# A minibinder against a bacterial polyketide cyclase

The target was a polyketide cyclase from the Bacteroidota/Chlorobiota group: MWTTEVSRKTTATKEQIWKLWADVPNWNVWDAEVETSELFGQFQTGTKGILKPAGGPKTKFEMTECTKFKSFTDRSFLPLCKMDFIHTMTETKDGLEITHKVVMTGFMTFLFSKIIGSKIKSGLPIAVEKLIKIAEKN

The starting binder had 71 residues: SNDEARKEAIVRFLRALQRRGDVTLEAVIAEGLAEGFSREQLEEFPGVSEPEPSPRSDLDWLQFLLDKVLQ

The site centred on a greasy helical stretch of the target, M108 to I116, and the preceding F107. Around it lay the target's P53 to T59 segment, its F77 to K82 segment and its N-terminus. All structures and binding effects here were model predictions, and experiments might show otherwise. Each design was made from the best so far, the parent sequence.

## Helix 4 and the contacts around target F107

The first design changed W to L at position 61 and L to H at position 65, in binder helix 4. W61 had lain among target P53, P57, L78, P79 and F112 and hydrogen-bonded to T59; L65 had touched target F112 and I115. The swap was predicted to leave a far weaker binder. No reliable pose emerged, plausibly because a large ring was lost and a polar group met a greasy surface.

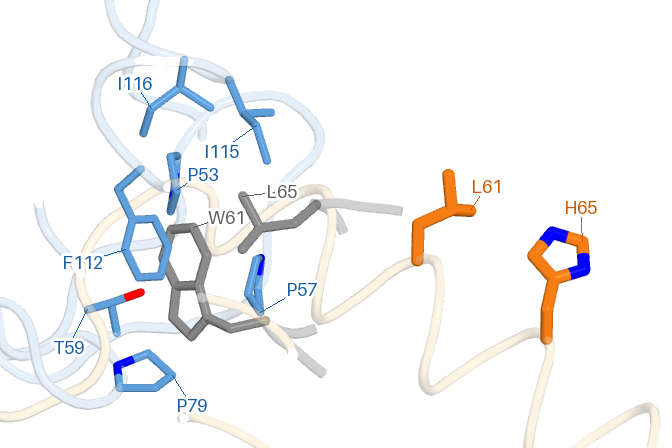
W61L and L65H laid onto the earlier pose near target P57, P79 and F112, with old side chains gray, new ones orange and target residues blue. Only one of the repeated predictions is pictured each time, with dashes for its possible hydrogen bonds; only those that persist from model to model count as bonds in the text.

Next came E to W at position 43, in helix 3, and F to Y at position 45, in the following loop. The originals had touched target F107 and G106, respectively. The variant was expected to bind worse. W43 found no stable partner, Y45 only grazed target F107, and binder I29 lost that residue, so the added bulk apparently bought no packing.

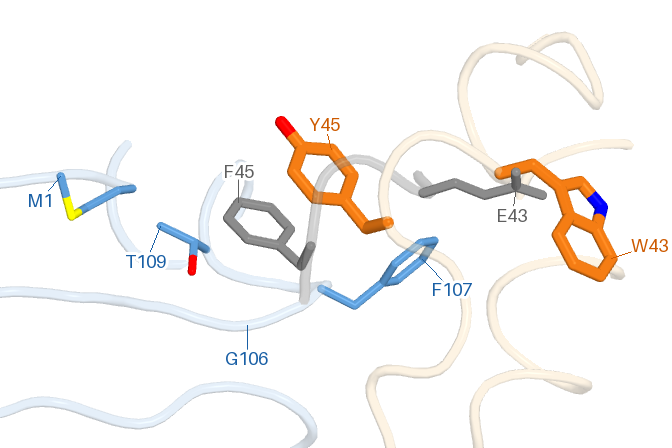
E43W and F45Y near target M1, G106, F107 and T109.

I to P at position 29, which had touched target F107 from helix 2, was paired with L to H at position 65, beside target F112 and I115. Together they severely compromised predicted affinity, and the binder could not be placed with confidence. Proline in a helix and histidine in a nonpolar contact were both plausible culprits.

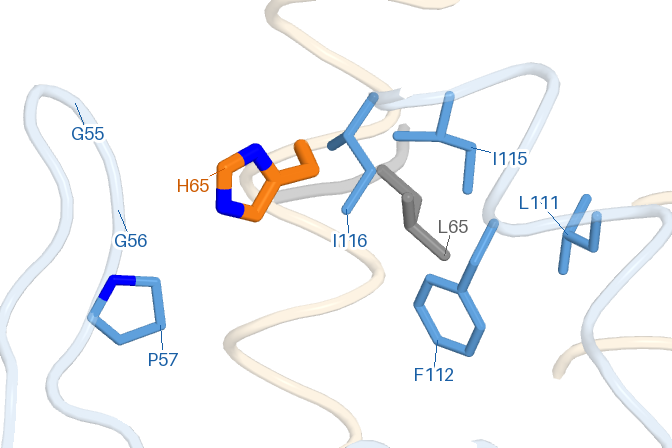
L65H near target P57, F112, I115 and I116.

## The long loop and helices 1 to 3

Another design changed V to D at position 48, a loop residue without a regular partner, and D to Q at position 58, against target P79. The pair was predicted to benefit binding and became the parent sequence. Q58 kept its contact, while D48 formed a salt bridge with target K82. Binder E50 gained a salt bridge to target R75 and packing on F77, and binder E52 hydrogen-bonded to the target's L80 backbone. Charge complementarity probably helped, though neither substitution was tested alone.

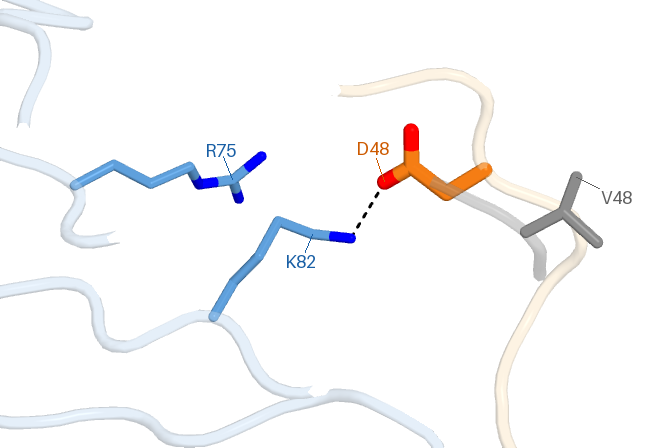
V48D with target R75 and K82.

F to Y at position 13, in helix 1, came with E to D at position 43. F13 had rested on target F110 and L111, while E43 had brushed F107. The result was a far weaker predicted binder, with no dependable pose. Burying a hydroxyl may have been costly, though the shortened acid could have contributed.

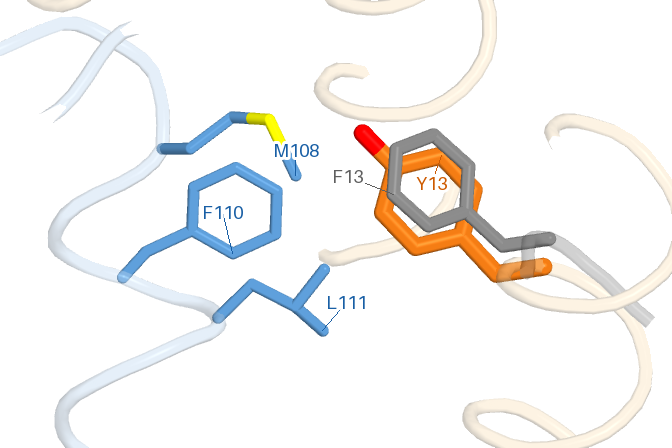
F13Y against target M108, F110 and L111.

I to W at position 10 and L to F at position 25 enlarged two side chains, the first against target L111 and K114, the second against F107. This variant was expected to bind far worse. Both kept their partners, W10 added target I115, and binder R6 moved away from the like-charged target K114. These contacts did not explain the loss.

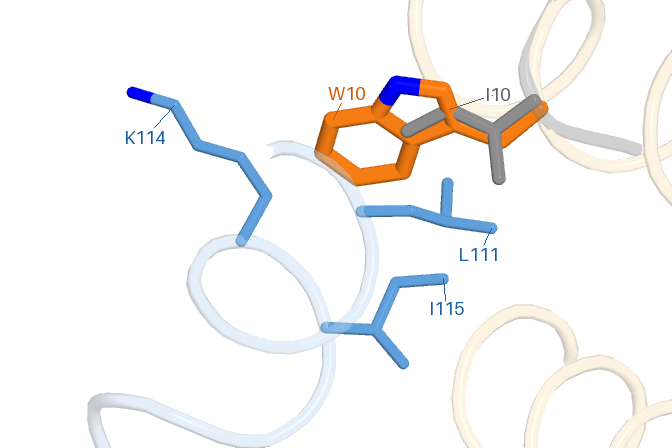
I10W beside target L111, K114 and I115.

E to W at position 43, at the fringe of target F107, was then tried alone. It compromised predicted affinity. The tryptophan again made no lasting contact, and binder I10 lost target K114. A large hydrophobic ring presumably had little to bury itself against there.

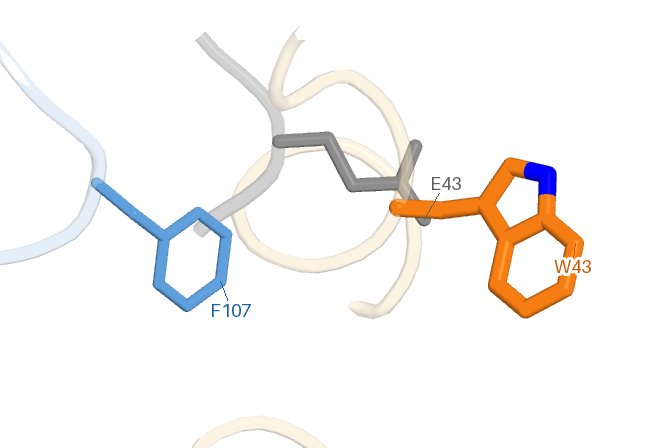
E43W near target F107.

F to W at position 45 replaced a ring lying on target G106 and F107. It was predicted to be roughly neutral for binding and was not kept. W45 retained only G106, suggesting that a larger aromatic was tolerated but added nothing.

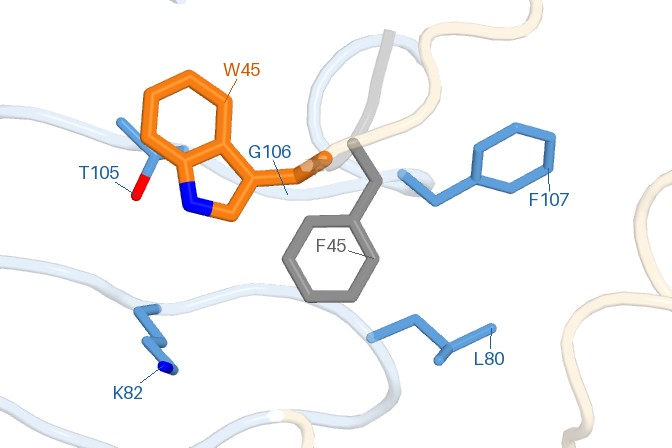
F45W near target L80, G106 and F107.

P to G at position 51 accompanied S to I at position 57. The loop proline had leaned on target F77, and the helix 4 serine had skimmed target K58. Swapping these in gave a stronger predicted binder, the new parent sequence. Both new residues touched those partners only lightly. Binder F45 gained target M1 and binder E52 gained P79, while binder E50 lost target R75 and F77 and binder I10 lost K114. A more flexible loop may have settled differently, but the contacts gave no clear cause.

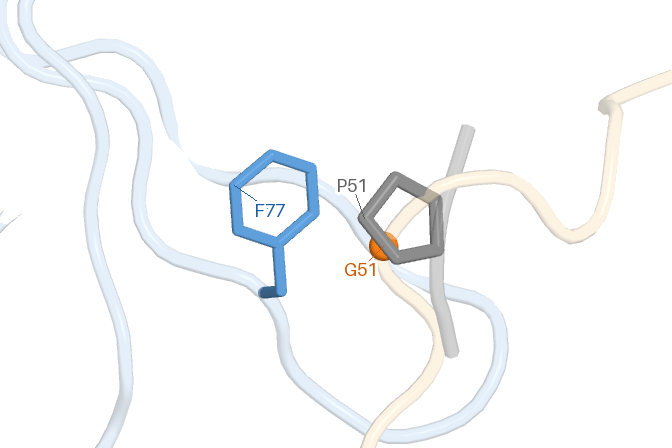
P51G beside target F77.

## The edge near target M1 and the helical patch

P to W at position 46 altered a loop residue in slight contact with target F107. The variant was expected to bind far worse. W46 held no contact, and the pose shifted: despite some new contacts elsewhere, binder I10, F13 and L14 all left target L111. The proline may have shaped the loop in a way that let helix 1 seat.

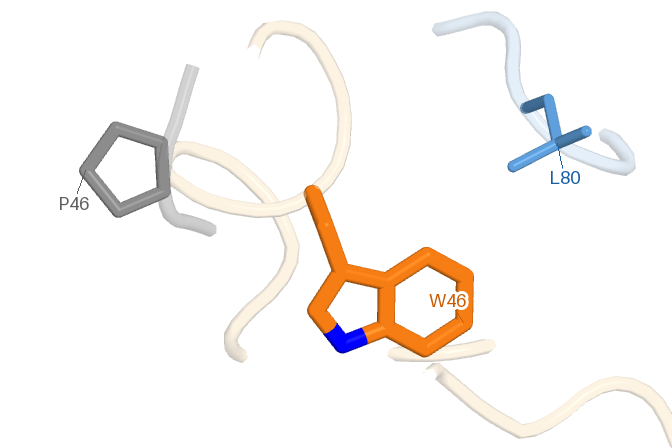
P46W near target L80, with the old binder laid onto the new pose.

F to I at position 45 removed the ring that now touched target M1. This reduced predicted affinity. I45 had no consistent partner, although binder I10 regained target K114. The shorter, branched side chain probably covered this edge less well.

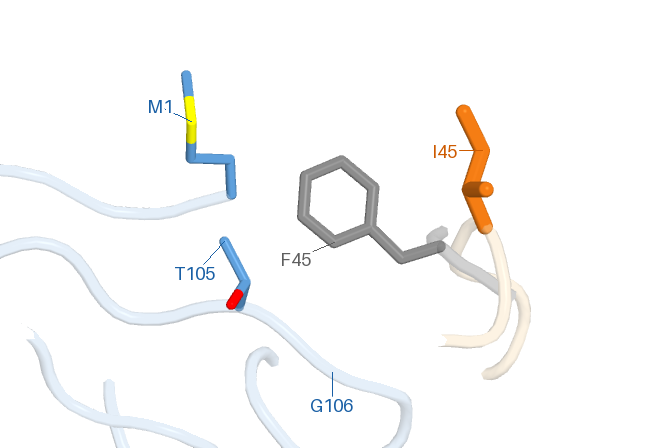
F45I near target M1, T105 and G106.

E to Y at position 44, which had grazed target M1, was combined with L to M at position 65, against target F112 and I115. The pair was predicted to be detrimental to binding. Y44 reached target F107 and M65 added L111, but binder F45 lost target M1, W61 lost its packing on target T59, and the D48 salt bridge broke. Those losses may have outweighed the new packing.

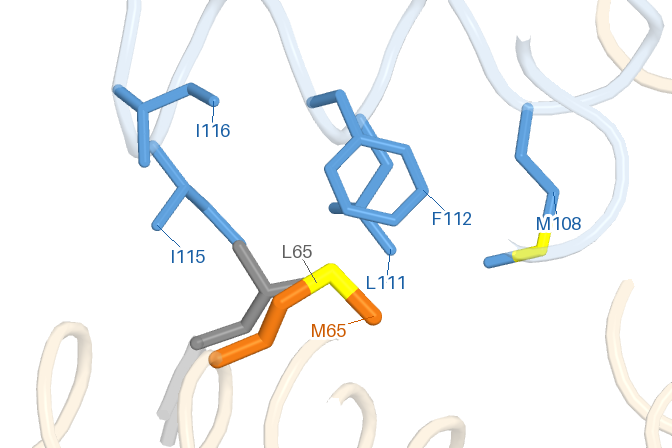
L65M among target L111, F112, I115 and I116.

L to W at position 14 and D to Y at position 60 replaced residues touching target L111 and P57, respectively. They left a far weaker predicted binder that lacked a convincing pose. Either large ring might have crowded an already close contact.

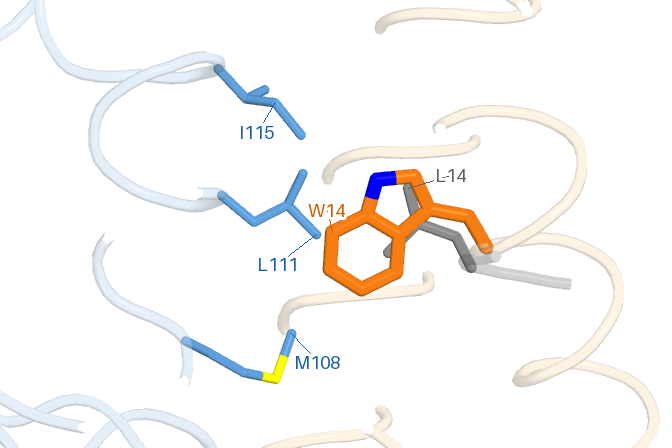
L14W laid onto the earlier pose near target M108, L111 and I115.

F to R at position 13, against target F110 and L111, came with G to M at position 47, barely within reach of target F107. This variant was expected to bind far worse, and its placement was uncertain. A charge in the hydrophobic patch was a likely problem, though losing the loop glycine may also have mattered.

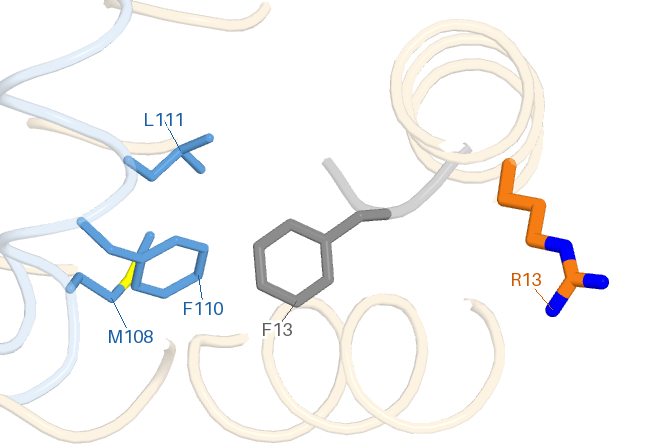
F13R laid onto the earlier pose near target M108, F110 and L111.

F to M at position 45 exchanged the ring on target M1 for a flexible chain. It lowered predicted affinity. M45 lay against target F107, binder I10 regained target K114, and binder K68 lost I115. As with isoleucine, hydrophobicity alone seemed not to replace an aromatic face.

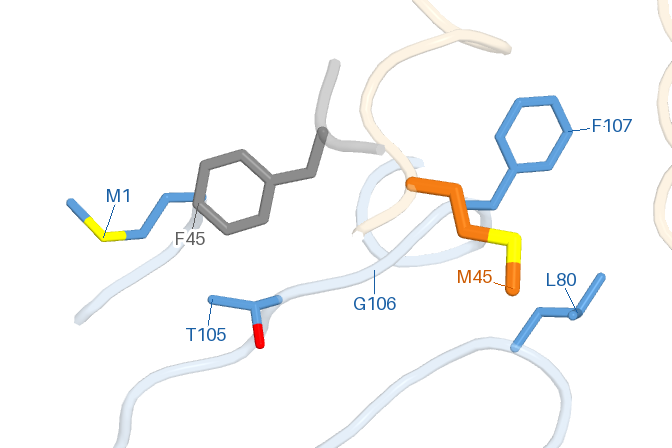
F45M near target M1, G106 and F107.

## Around target P79, L80 and F107

E to L at position 52 changed a loop residue that packed against target P79 and L80 and hydrogen-bonded to the L80 backbone. It was predicted to be highly detrimental to binding. Leucine kept none of this, and packing between binder F45 and target M1, and binder W61 and target T59, also went. The hydrogen bond had probably helped anchor the loop.

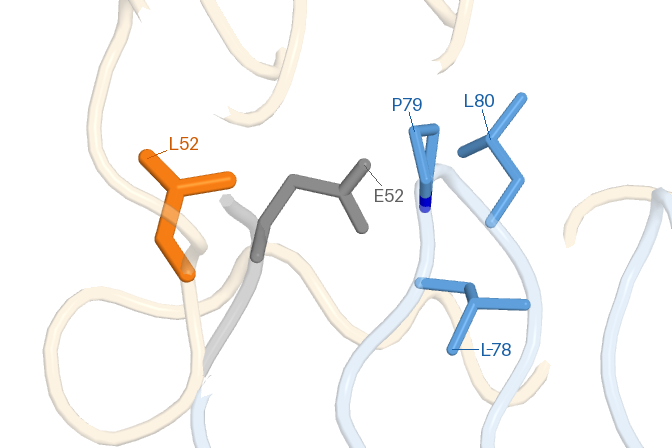
E52L beside target L78, P79 and L80.

F to Y at position 37, on target F110, was joined to F to I at position 45, on target M1. The swap gave a weaker predicted binder. Y37 stayed on F110, while I45 only brushed target F107. Since isoleucine alone had also fared worse, the tyrosine was not necessarily at fault.

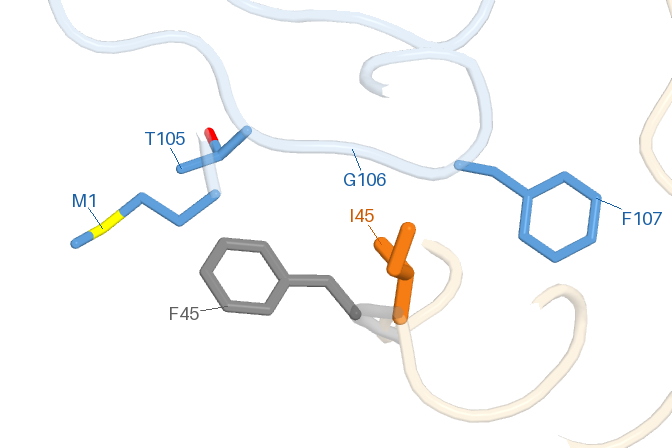
F45I with target M1, T105, G106 and F107.

L to V at position 25 shortened a helix 2 side chain touching target F107. The variant was expected to bind better and became the parent sequence. V25 kept F107 and added target L80, although binder K68 lost target I115. The compact side chain probably fitted more snugly between the two target loops.

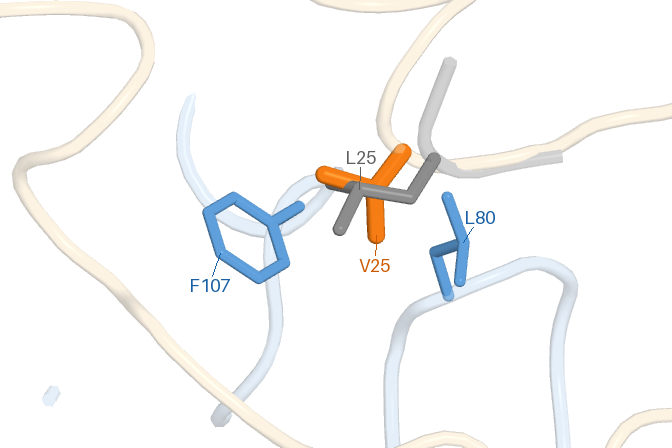
L25V with target L80 and F107.

V to W at position 25 was paired with P to F at binder position 53. The valine had touched target L80 and F107, and the loop proline target F77, L78 and P79. The pair sharply compromised predicted affinity. The binder took a different pose, with W25 lacking a stable contact and F53 just reaching target K60. Either ring may have been too large for the original fit.

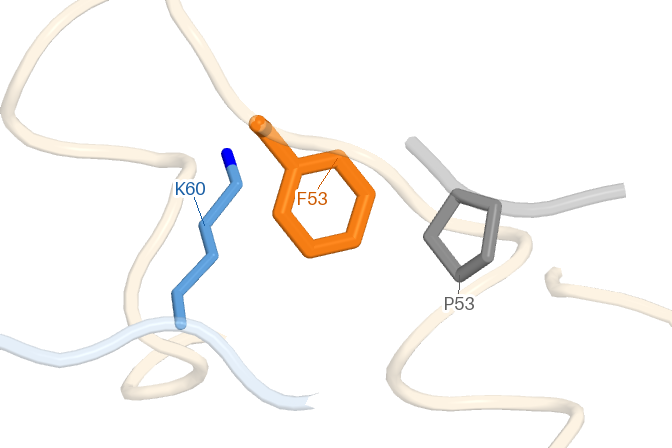
Binder P53F near target K60, with the old binder laid onto the new pose.

## The whole interface

The best design carried V25, D48, G51, I57 and Q58: SNDEARKEAIVRFLRALQRRGDVTVEAVIAEGLAEGFSREQLEEFPGDSEGEPSPRIQLDWLQFLLDKVLQ

It was predicted to bind far better than the start, with a confidently modelled interface.

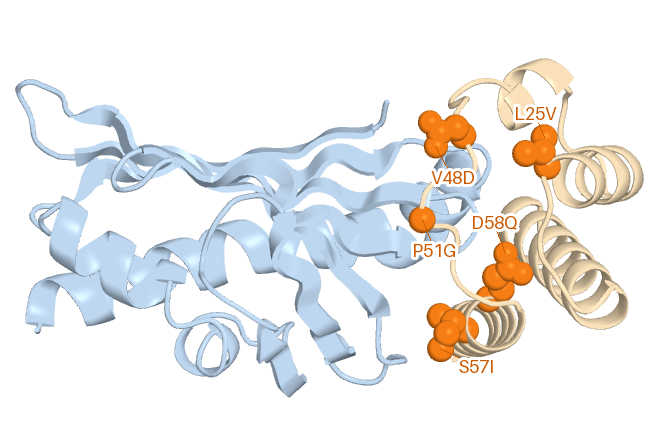
The final complex, with the target pale blue, the binder pale orange and side chains that differ from the start as orange spheres.

The predictions favored a closely fitted hydrophobic face. Binder I10, F13, L14, F37 and L42 covered target F110 and L111, while binder L65 and V69 met the target's F112 and I115 patch. Binder W61 spanned target P57 and P79 and hydrogen-bonded to T59, with binder F64 alongside. Position 25 did best with a small branched side chain, and position 45 with phenylalanine or tryptophan.

Along the binder's long loop, they favored an acid at 48 facing target K82, glutamate at 52 for the target's L80 backbone, proline at 46 and perhaps 53, and glycine at 51 together with isoleucine at 57.

They disfavored tryptophan at binder positions 43 and 46, isoleucine or methionine at 45, and leucine at 52. On the weaker evidence of paired substitutions, they also argued against polar groups at 13 and 65, a smaller residue at 61, and large rings at 10, 14 and 25.